# A nanobody against tRNA-specific adenosine deaminase

The target was tRNA-specific adenosine deaminase from Actinomycetota.

Target sequence: MRRALEVAGSAGAAPSEVRNEREASHDPTAHAEIVALRGAARAAGSWRLAGCTLVVTLEPCTMCAGALVLARIDRLVFGAWEPRTGAVGSLWDVVRDRRLNHRPEVHSGVLEAECAALVRDFFQGHR

Starting nanobody, numbered sequentially along the chain: QVQLQESGGGLVQAGSSLRLACAATGSISSISAWGWYRQAPGKQRGMVAIIYEDGGAVYADSVKGRFTISRDNAKNTVYLQMNSLKPEDTATYYCHALLQRKVGEIILFISYWGQGTQVTVSS

Predicted complex (target, then binder):
Amino acid sequence: MRRALEVAGSAGAAPSEVRNEREASHDPTAHAEIVALRGAARAAGSWRLAGCTLVVTLEPCTMCAGALVLARIDRLVFGAWEPRTGAVGSLWDVVRDRRLNHRPEVHSGVLEAECAALVRDFFQGHR
Amino acid sequence: QVQLQESGGGLVQAGSSLRLACAATGSISSISAWGWYRQAPGKQRGMVAIIYEDGGAVYADSVKGRFTISRDNAKNTVYLQMNSLKPEDTATYYCHALLQRKVGEIILFISYWGQGTQVTVSS
Repeated sequence: MRRALEVAGSAGAAPSEVRNEREASHDPTAHAEIVALRGAARAAGSWRLAGCTLVVTLEPCTMCAGALVLARIDRLVFGAWEPRTGAVGSLWDVVRDRRLNHRPEVHSGVLEAECAALVRDFFQGHR
Repeated sequence: QVQLQESGGGLVQAGSSLRLACAATGSISSISAWGWYRQAPGKQRGMVAIIYEDGGAVYADSVKGRFTISRDNAKNTVYLQMNSLKPEDTATYYCHALLQRKVGEIILFISYWGQGTQVTVSS
């Protein structure tokens, strides 16, 4: 059984211990979202991540929200709002501003039980 | 780079069987779903069969009972066994895969398509 919003662990062949990556690498930008986007881009052979859905437990911060827009992510799915740092509606919204040349679909407040069905719907619609 | 490669298409007579295969190569993460889709000339691409990580499968009504999708996770390969083929099954068949990458509490889903393999069923 897989819960899209539950697991803190490694994916695929990539190194798994992202939780301490900022300290280990001395990289203040090594958030899990950034590491995931970079790994996917390497695997795809492209900086554009078309056909990609990013699922996170917490609303992305300003840095990660901007990064997913630059990576051309099609869809963002997140569970909980983060009022202190969230940049997809809490503090401000940096992903759906009409001046942007790319804006993902955003699905906020998604429960773990709903996530599998949502992702399956995307896949069945081949979008 | 991730690539999907279909095989097994061809020209057959009505009533025959074919088995399609699609293998994923490159930096393959977990594959959460595989799909077969088909497109006949002048038609929209349509779902044929999908198999999920838990083994659950969904089929288009037009192929239920005749086609079987299966997956071999060790080989990163999906199959479509097509029995009792009919002329209306003639189409280009495309492999579709939904790959999953987990990093901490983040899950990233990305889809890939193959180039297609032709299946032609003569009456």

Nothing was measured in an assay, and all structures and effects on binding are model predictions.

## CDR3 and the target's strands

In trial 1, introducing I107T+L108S was predicted to lower binding sharply. The binder's I107 had touched target A4, while its L108 had lain against target A36, L37, A40, C52 and L54. The variant could not be placed reliably, but a small, polar serine probably suited that hydrophobic pocket poorly. The starting sequence remained the working design.

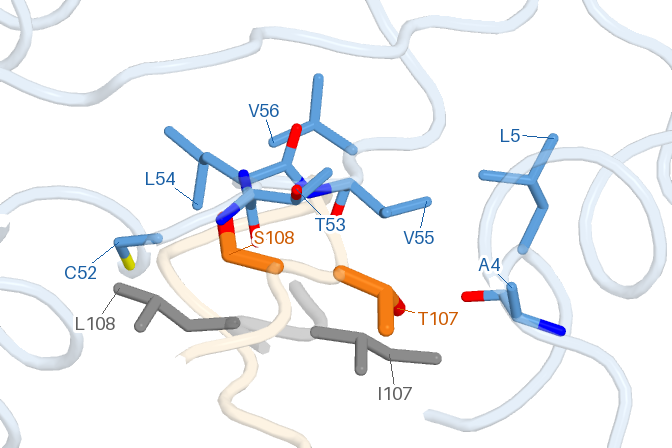
I107T+L108S laid onto the earlier pose near target A4, C52, L54 and V55, with old side chains gray, new ones orange and target residues blue. The close-ups each come from a single predicted structure, whose polar contacts are dashed; the text counts only contacts that most of the models share.

When A33Q+S111R was introduced in trial 2, predicted binding declined. The binder's Q33 still touched target F123. Its R111 kept a backbone hydrogen bond to target G51 and gained a salt bridge to target D74, but also approached target R127. Repulsion between the arginines may have offset the gain.

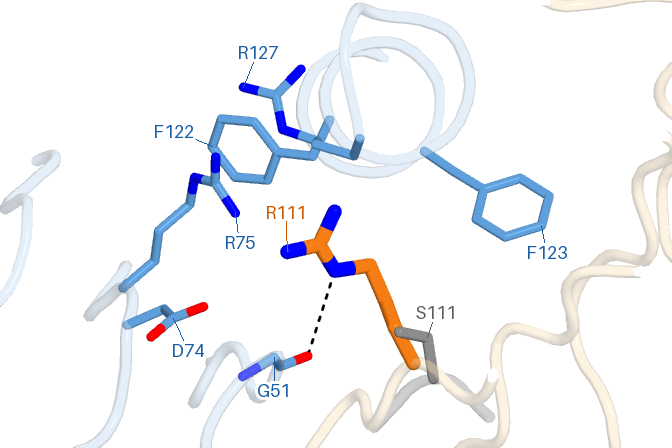
S111R with target G51, D74 and R127.

Trial 3, Y52E+I107L, was a probable large impairment. In CDR2, E52 formed a salt bridge with target R120 but lacked the tyrosine's hydrogen bond to target Q124. The binder's L107 kept its backbone bond to target V55 and lost target A4. The pose shifted, and binder A33 and I50 left target F123.

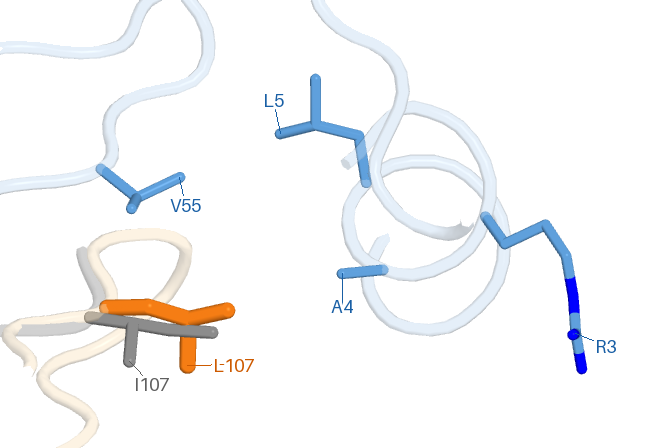
I107L with target A4 and V55.

In trial 4, introducing G35T+I107S was predicted to weaken binding. The binder's G35 had only grazed target F123, and T35 made no lasting contact. Its S107 held the backbone bond to target V55 without reaching target A4. The pose moved, breaking the hydrogen bond from binder Y37 to the target F123 backbone. Either replacement could have been responsible.

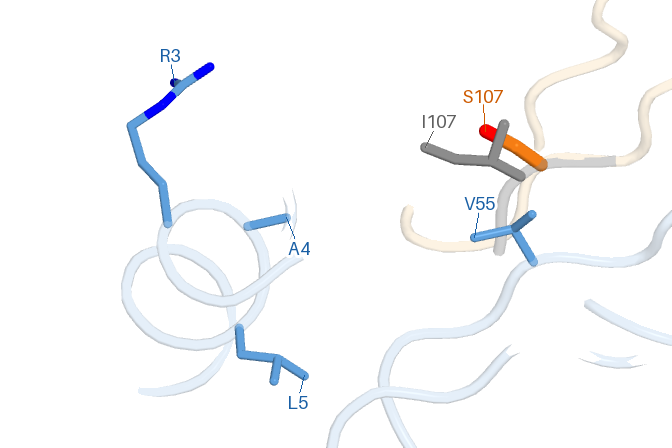
I107S with target A4 and V55.

When Y52K+I106Y was introduced in trial 5, predicted binding fell steeply, and no dependable pose emerged. Lysine may have put a positive charge beside target R120. Tyrosine may have been too bulky for the space that binder I106 had filled among target A32, E33 and V56.

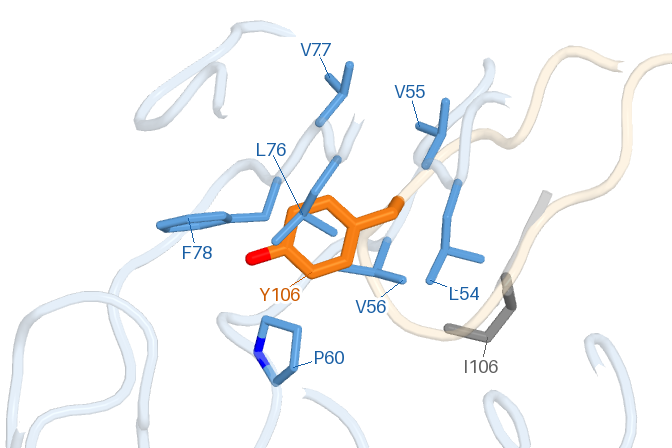
I106Y laid onto the earlier pose near target L54, V55 and V56.

Trial 6, W34M+F109I, was a probable impairment. Binder position 34 stayed marginal to the interface, and I109 kept the phenylalanine's backbone bond to target T53 and its contacts with target V55 and V119. The smaller side chain may have filled this space less well. Elsewhere, binder V2 lost target A43 and binder L108 lost target A40.

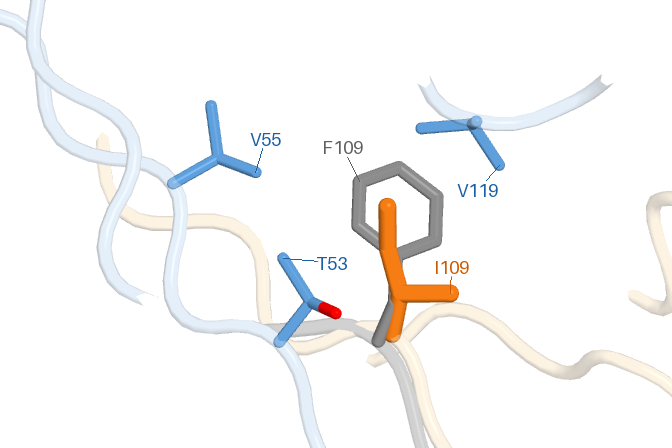
F109I with target T53, V55 and V119.

In trial 7, introducing G104I+F109T was predicted to lower binding greatly. The binder's I104 merely brushed target A32. Its T109 kept the backbone bond but no longer rested on target V55 and V119, consistent with a need for a larger nonpolar group. The pose shifted, and binder S111 lost its bond to target G51.

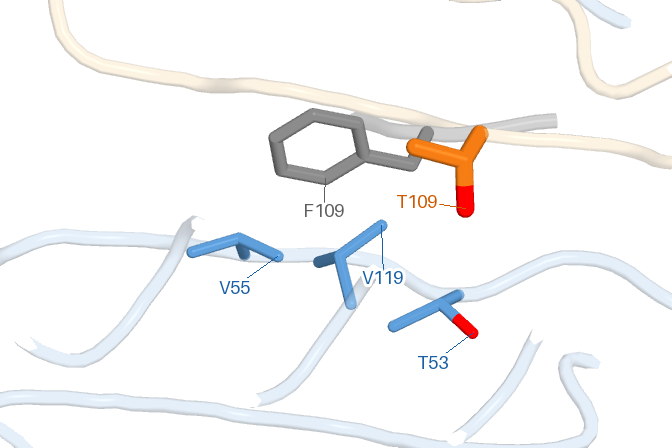
F109T with target T53, V55 and V119.

## The flanks of the CDR3 strand

When E105F+S111L was introduced in trial 8, predicted binding dropped sharply. The binder's E105 had hydrogen-bonded to target T57. Phenylalanine could not do so, and only skimmed nearby target residues such as A8 and P15. The binder's L111 reached target F123, but its H96 lost target H126. The missing hydrogen bond was a plausible cost.

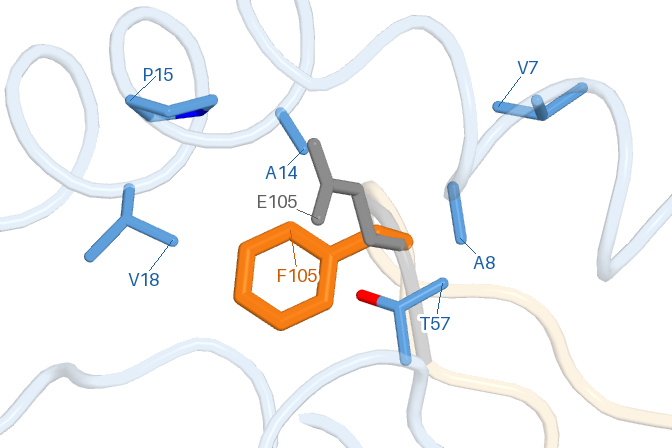
E105F with target A8, P15 and T57.

Trial 9, K102R+I110M, was a probable improvement. The binder's K102 had touched target A11, whereas R102 only grazed target R3 and E6. Its M110 kept the isoleucine's contact with target C52 and added target L49. Methionine's longer, flexible chain may have extended the hydrophobic packing, although its contribution was not isolated. Both replacements entered the working design.

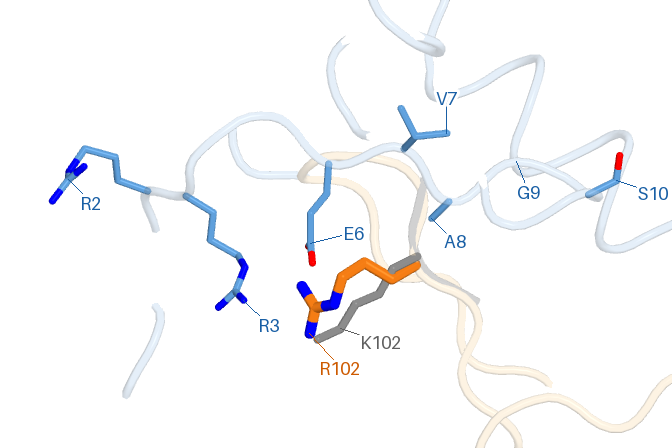
K102R with target R3 and E6.

In trial 10, introducing E53D+I107S was predicted to raise binding, and both replacements were kept. The binder's D53 came lightly against target R120, and its R101 gained contact with target A36 and a hydrogen bond to the target G39 backbone. By now binder I107 offered only its backbone bond to target V55, which serine preserved. The contrast with trial 4 suggested that the effect of I107S depended on the accompanying replacements.

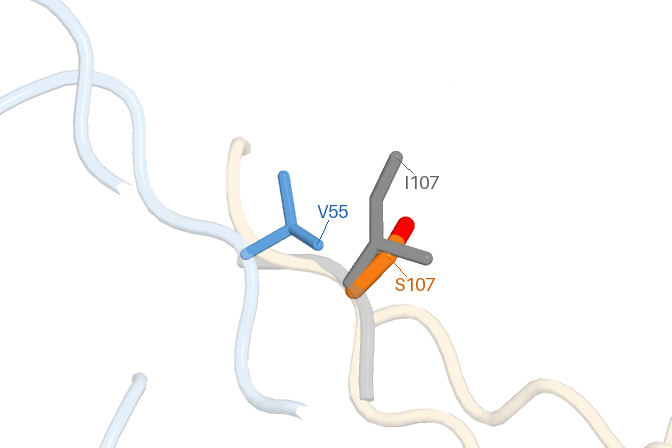
I107S with target V55.

## CDR3 between the target's helices and strands

When S29F+F109Y was introduced in trial 11, predicted binding declined. The binder's F29 made a new contact with target A43, and its Y109 retained the phenylalanine's partners. However, binder R101 lost its hydrogen bond to target G39, and both it and binder L108 left target A36. The added hydroxyl may have been unwelcome beside the target's valines.

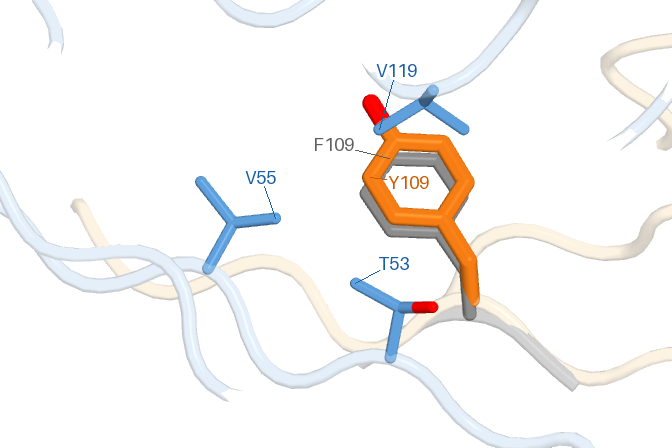
F109Y with target T53, V55 and V119.

Trial 12, R101Y+S111R, was a probable impairment. The binder's Y101 still lay against target A36 and G39 but lacked the arginine's hydrogen bond. In a shifted pose, its R111 traded target G51 for bonds to the backbone of target F122 and R127, and sat near target R75. As in trial 2, it faced a like charge.

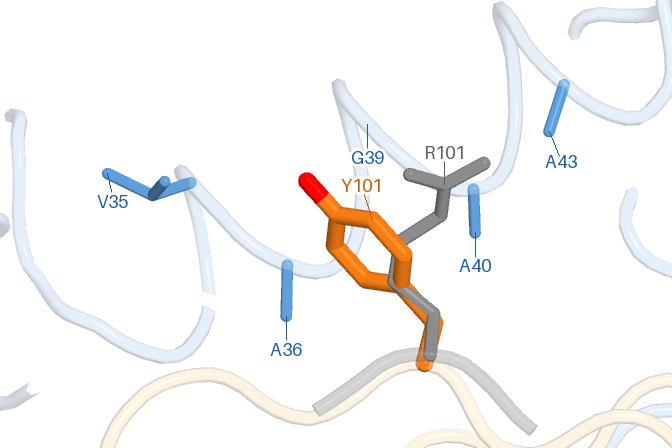
R101Y with target A36 and G39.

In trial 13, introducing L108I+F109T was predicted to weaken binding greatly. The binder's I108 no longer reached target L37 or C52, perhaps because isoleucine branches closer to the backbone than leucine. Its T109 again lost target V55 and V119, and the bond from binder S111 to target G51 disappeared, as in trial 7.

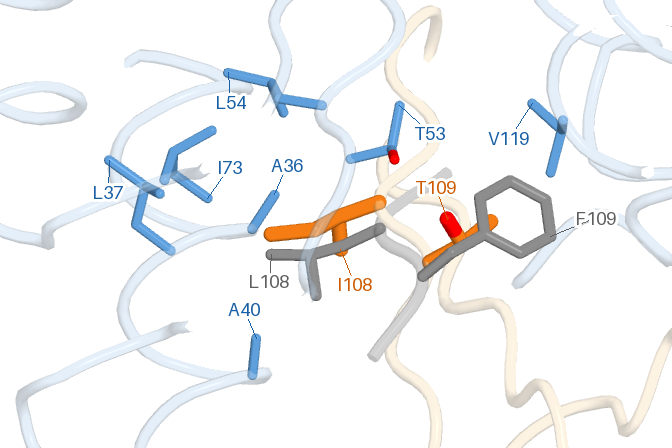
L108I+F109T with target A36, L37, A40, L54 and V119.

When A97Q+L108M was introduced in trial 14, predicted binding went down. Binder position 97 still only grazed target F123, while M108 kept all of the leucine's partners and added target I73. These local contacts did not explain the decline, though elsewhere binder V2 and S27 came away from target A43.

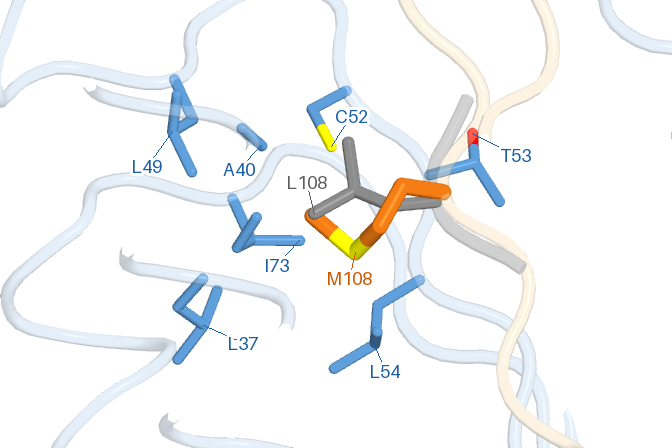
L108M with target L37, A40, C52, L54 and I73.

## The surrounding loops and the CDR3 strand

Trial 15, S27V+S111Q, was a probable impairment. The binder's V27 lost the serine's contact with target A43. Its Q111 bonded to the target R127 backbone instead of target G51, and its R101 lost the bond to target G39. A short side chain at 111 may have made pairing with the target easier.

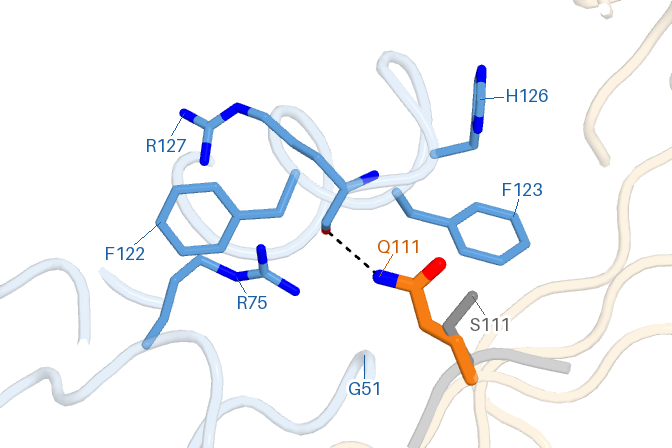
S111Q with target G51 and R127.

In trial 16, introducing I106F+Y112N was predicted to lower binding sharply. The binder's F106 kept target E33 and V56 but lost target A32, and its N112 gave up the tyrosine's faint contacts with target A43 and A44. Binder M110 also left target L49. Together with trial 5, this suggested that a ring fitted poorly at 106.

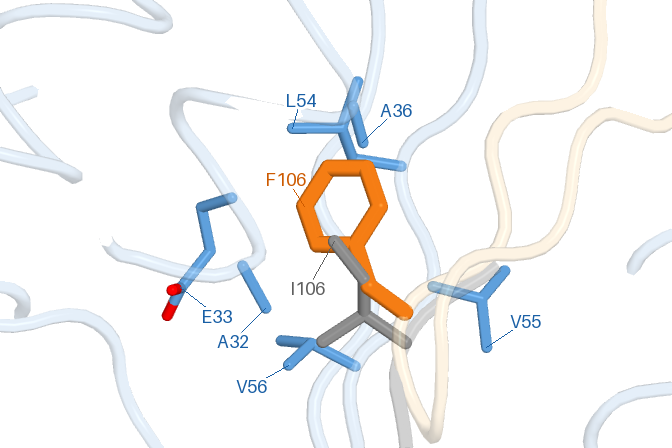
I106F with target A32, E33 and V56.

When Y52E+S107T was introduced in trial 17, predicted binding fell steeply. The binder's T107 preserved the backbone bond to target V55, but its E52 abandoned target R120 for target M1. The pose shifted, and binder Q1 and V2 lost target G45 and A43. As in trial 3, removing the tyrosine may have unsettled the binder's orientation.

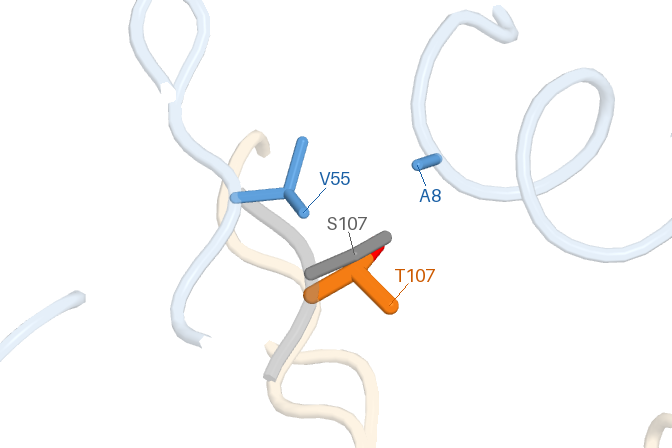
S107T with target A8 and V55.

## The whole interface

The best design was the one from trial 10, carrying E53D+K102R+I107S+I110M. It was predicted to bind far better than the start, with moderate confidence in the modelled interface.

Final sequence: QVQLQESGGGLVQAGSSLRLACAATGSISSISAWGWYRQAPGKQRGMVAIIYDDGGAVYADSVKGRFTISRDNAKNTVYLQMNSLKPEDTATYYCHALLQRRVGEISLFMSYWGQGTQVTVSS

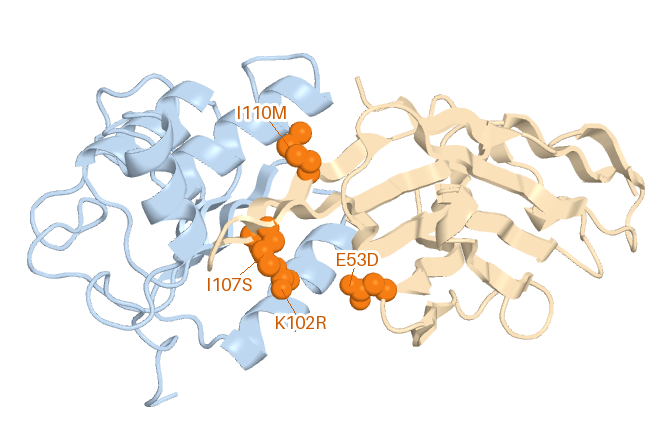
The final complex, with the target pale blue, the binder pale orange and the side chains that differ from the start as orange spheres.

## What the predictions favored

The predictions favored a CDR3 whose positions 107, 109 and 111 paired through the backbone with target V55, T53 and G51. Along this strand, they favored a branched aliphatic I106 against target A32 and V56, leucine at 108 between the target's helix and strand, phenylalanine at 109 over target V55 and V119, and methionine at 110 reaching target L49. Small serines served at 107 and 111.

Around that core, the preferred design kept hydrogen bonds from binder R101 to target G39 and from binder E105 to target T57. Binder Y52 and an acidic D54 met target R120, while binder A33, Y37, I50, H96 and L98 gathered around target F123. Binder V2 held target A43.

The predictions argued against small polar residues at binder positions 108 and 109, rings at 106, charges at 52 and longer side chains at 111, even when these brought new contacts. Because every trial paired replacements, each of these preferences remained an inference.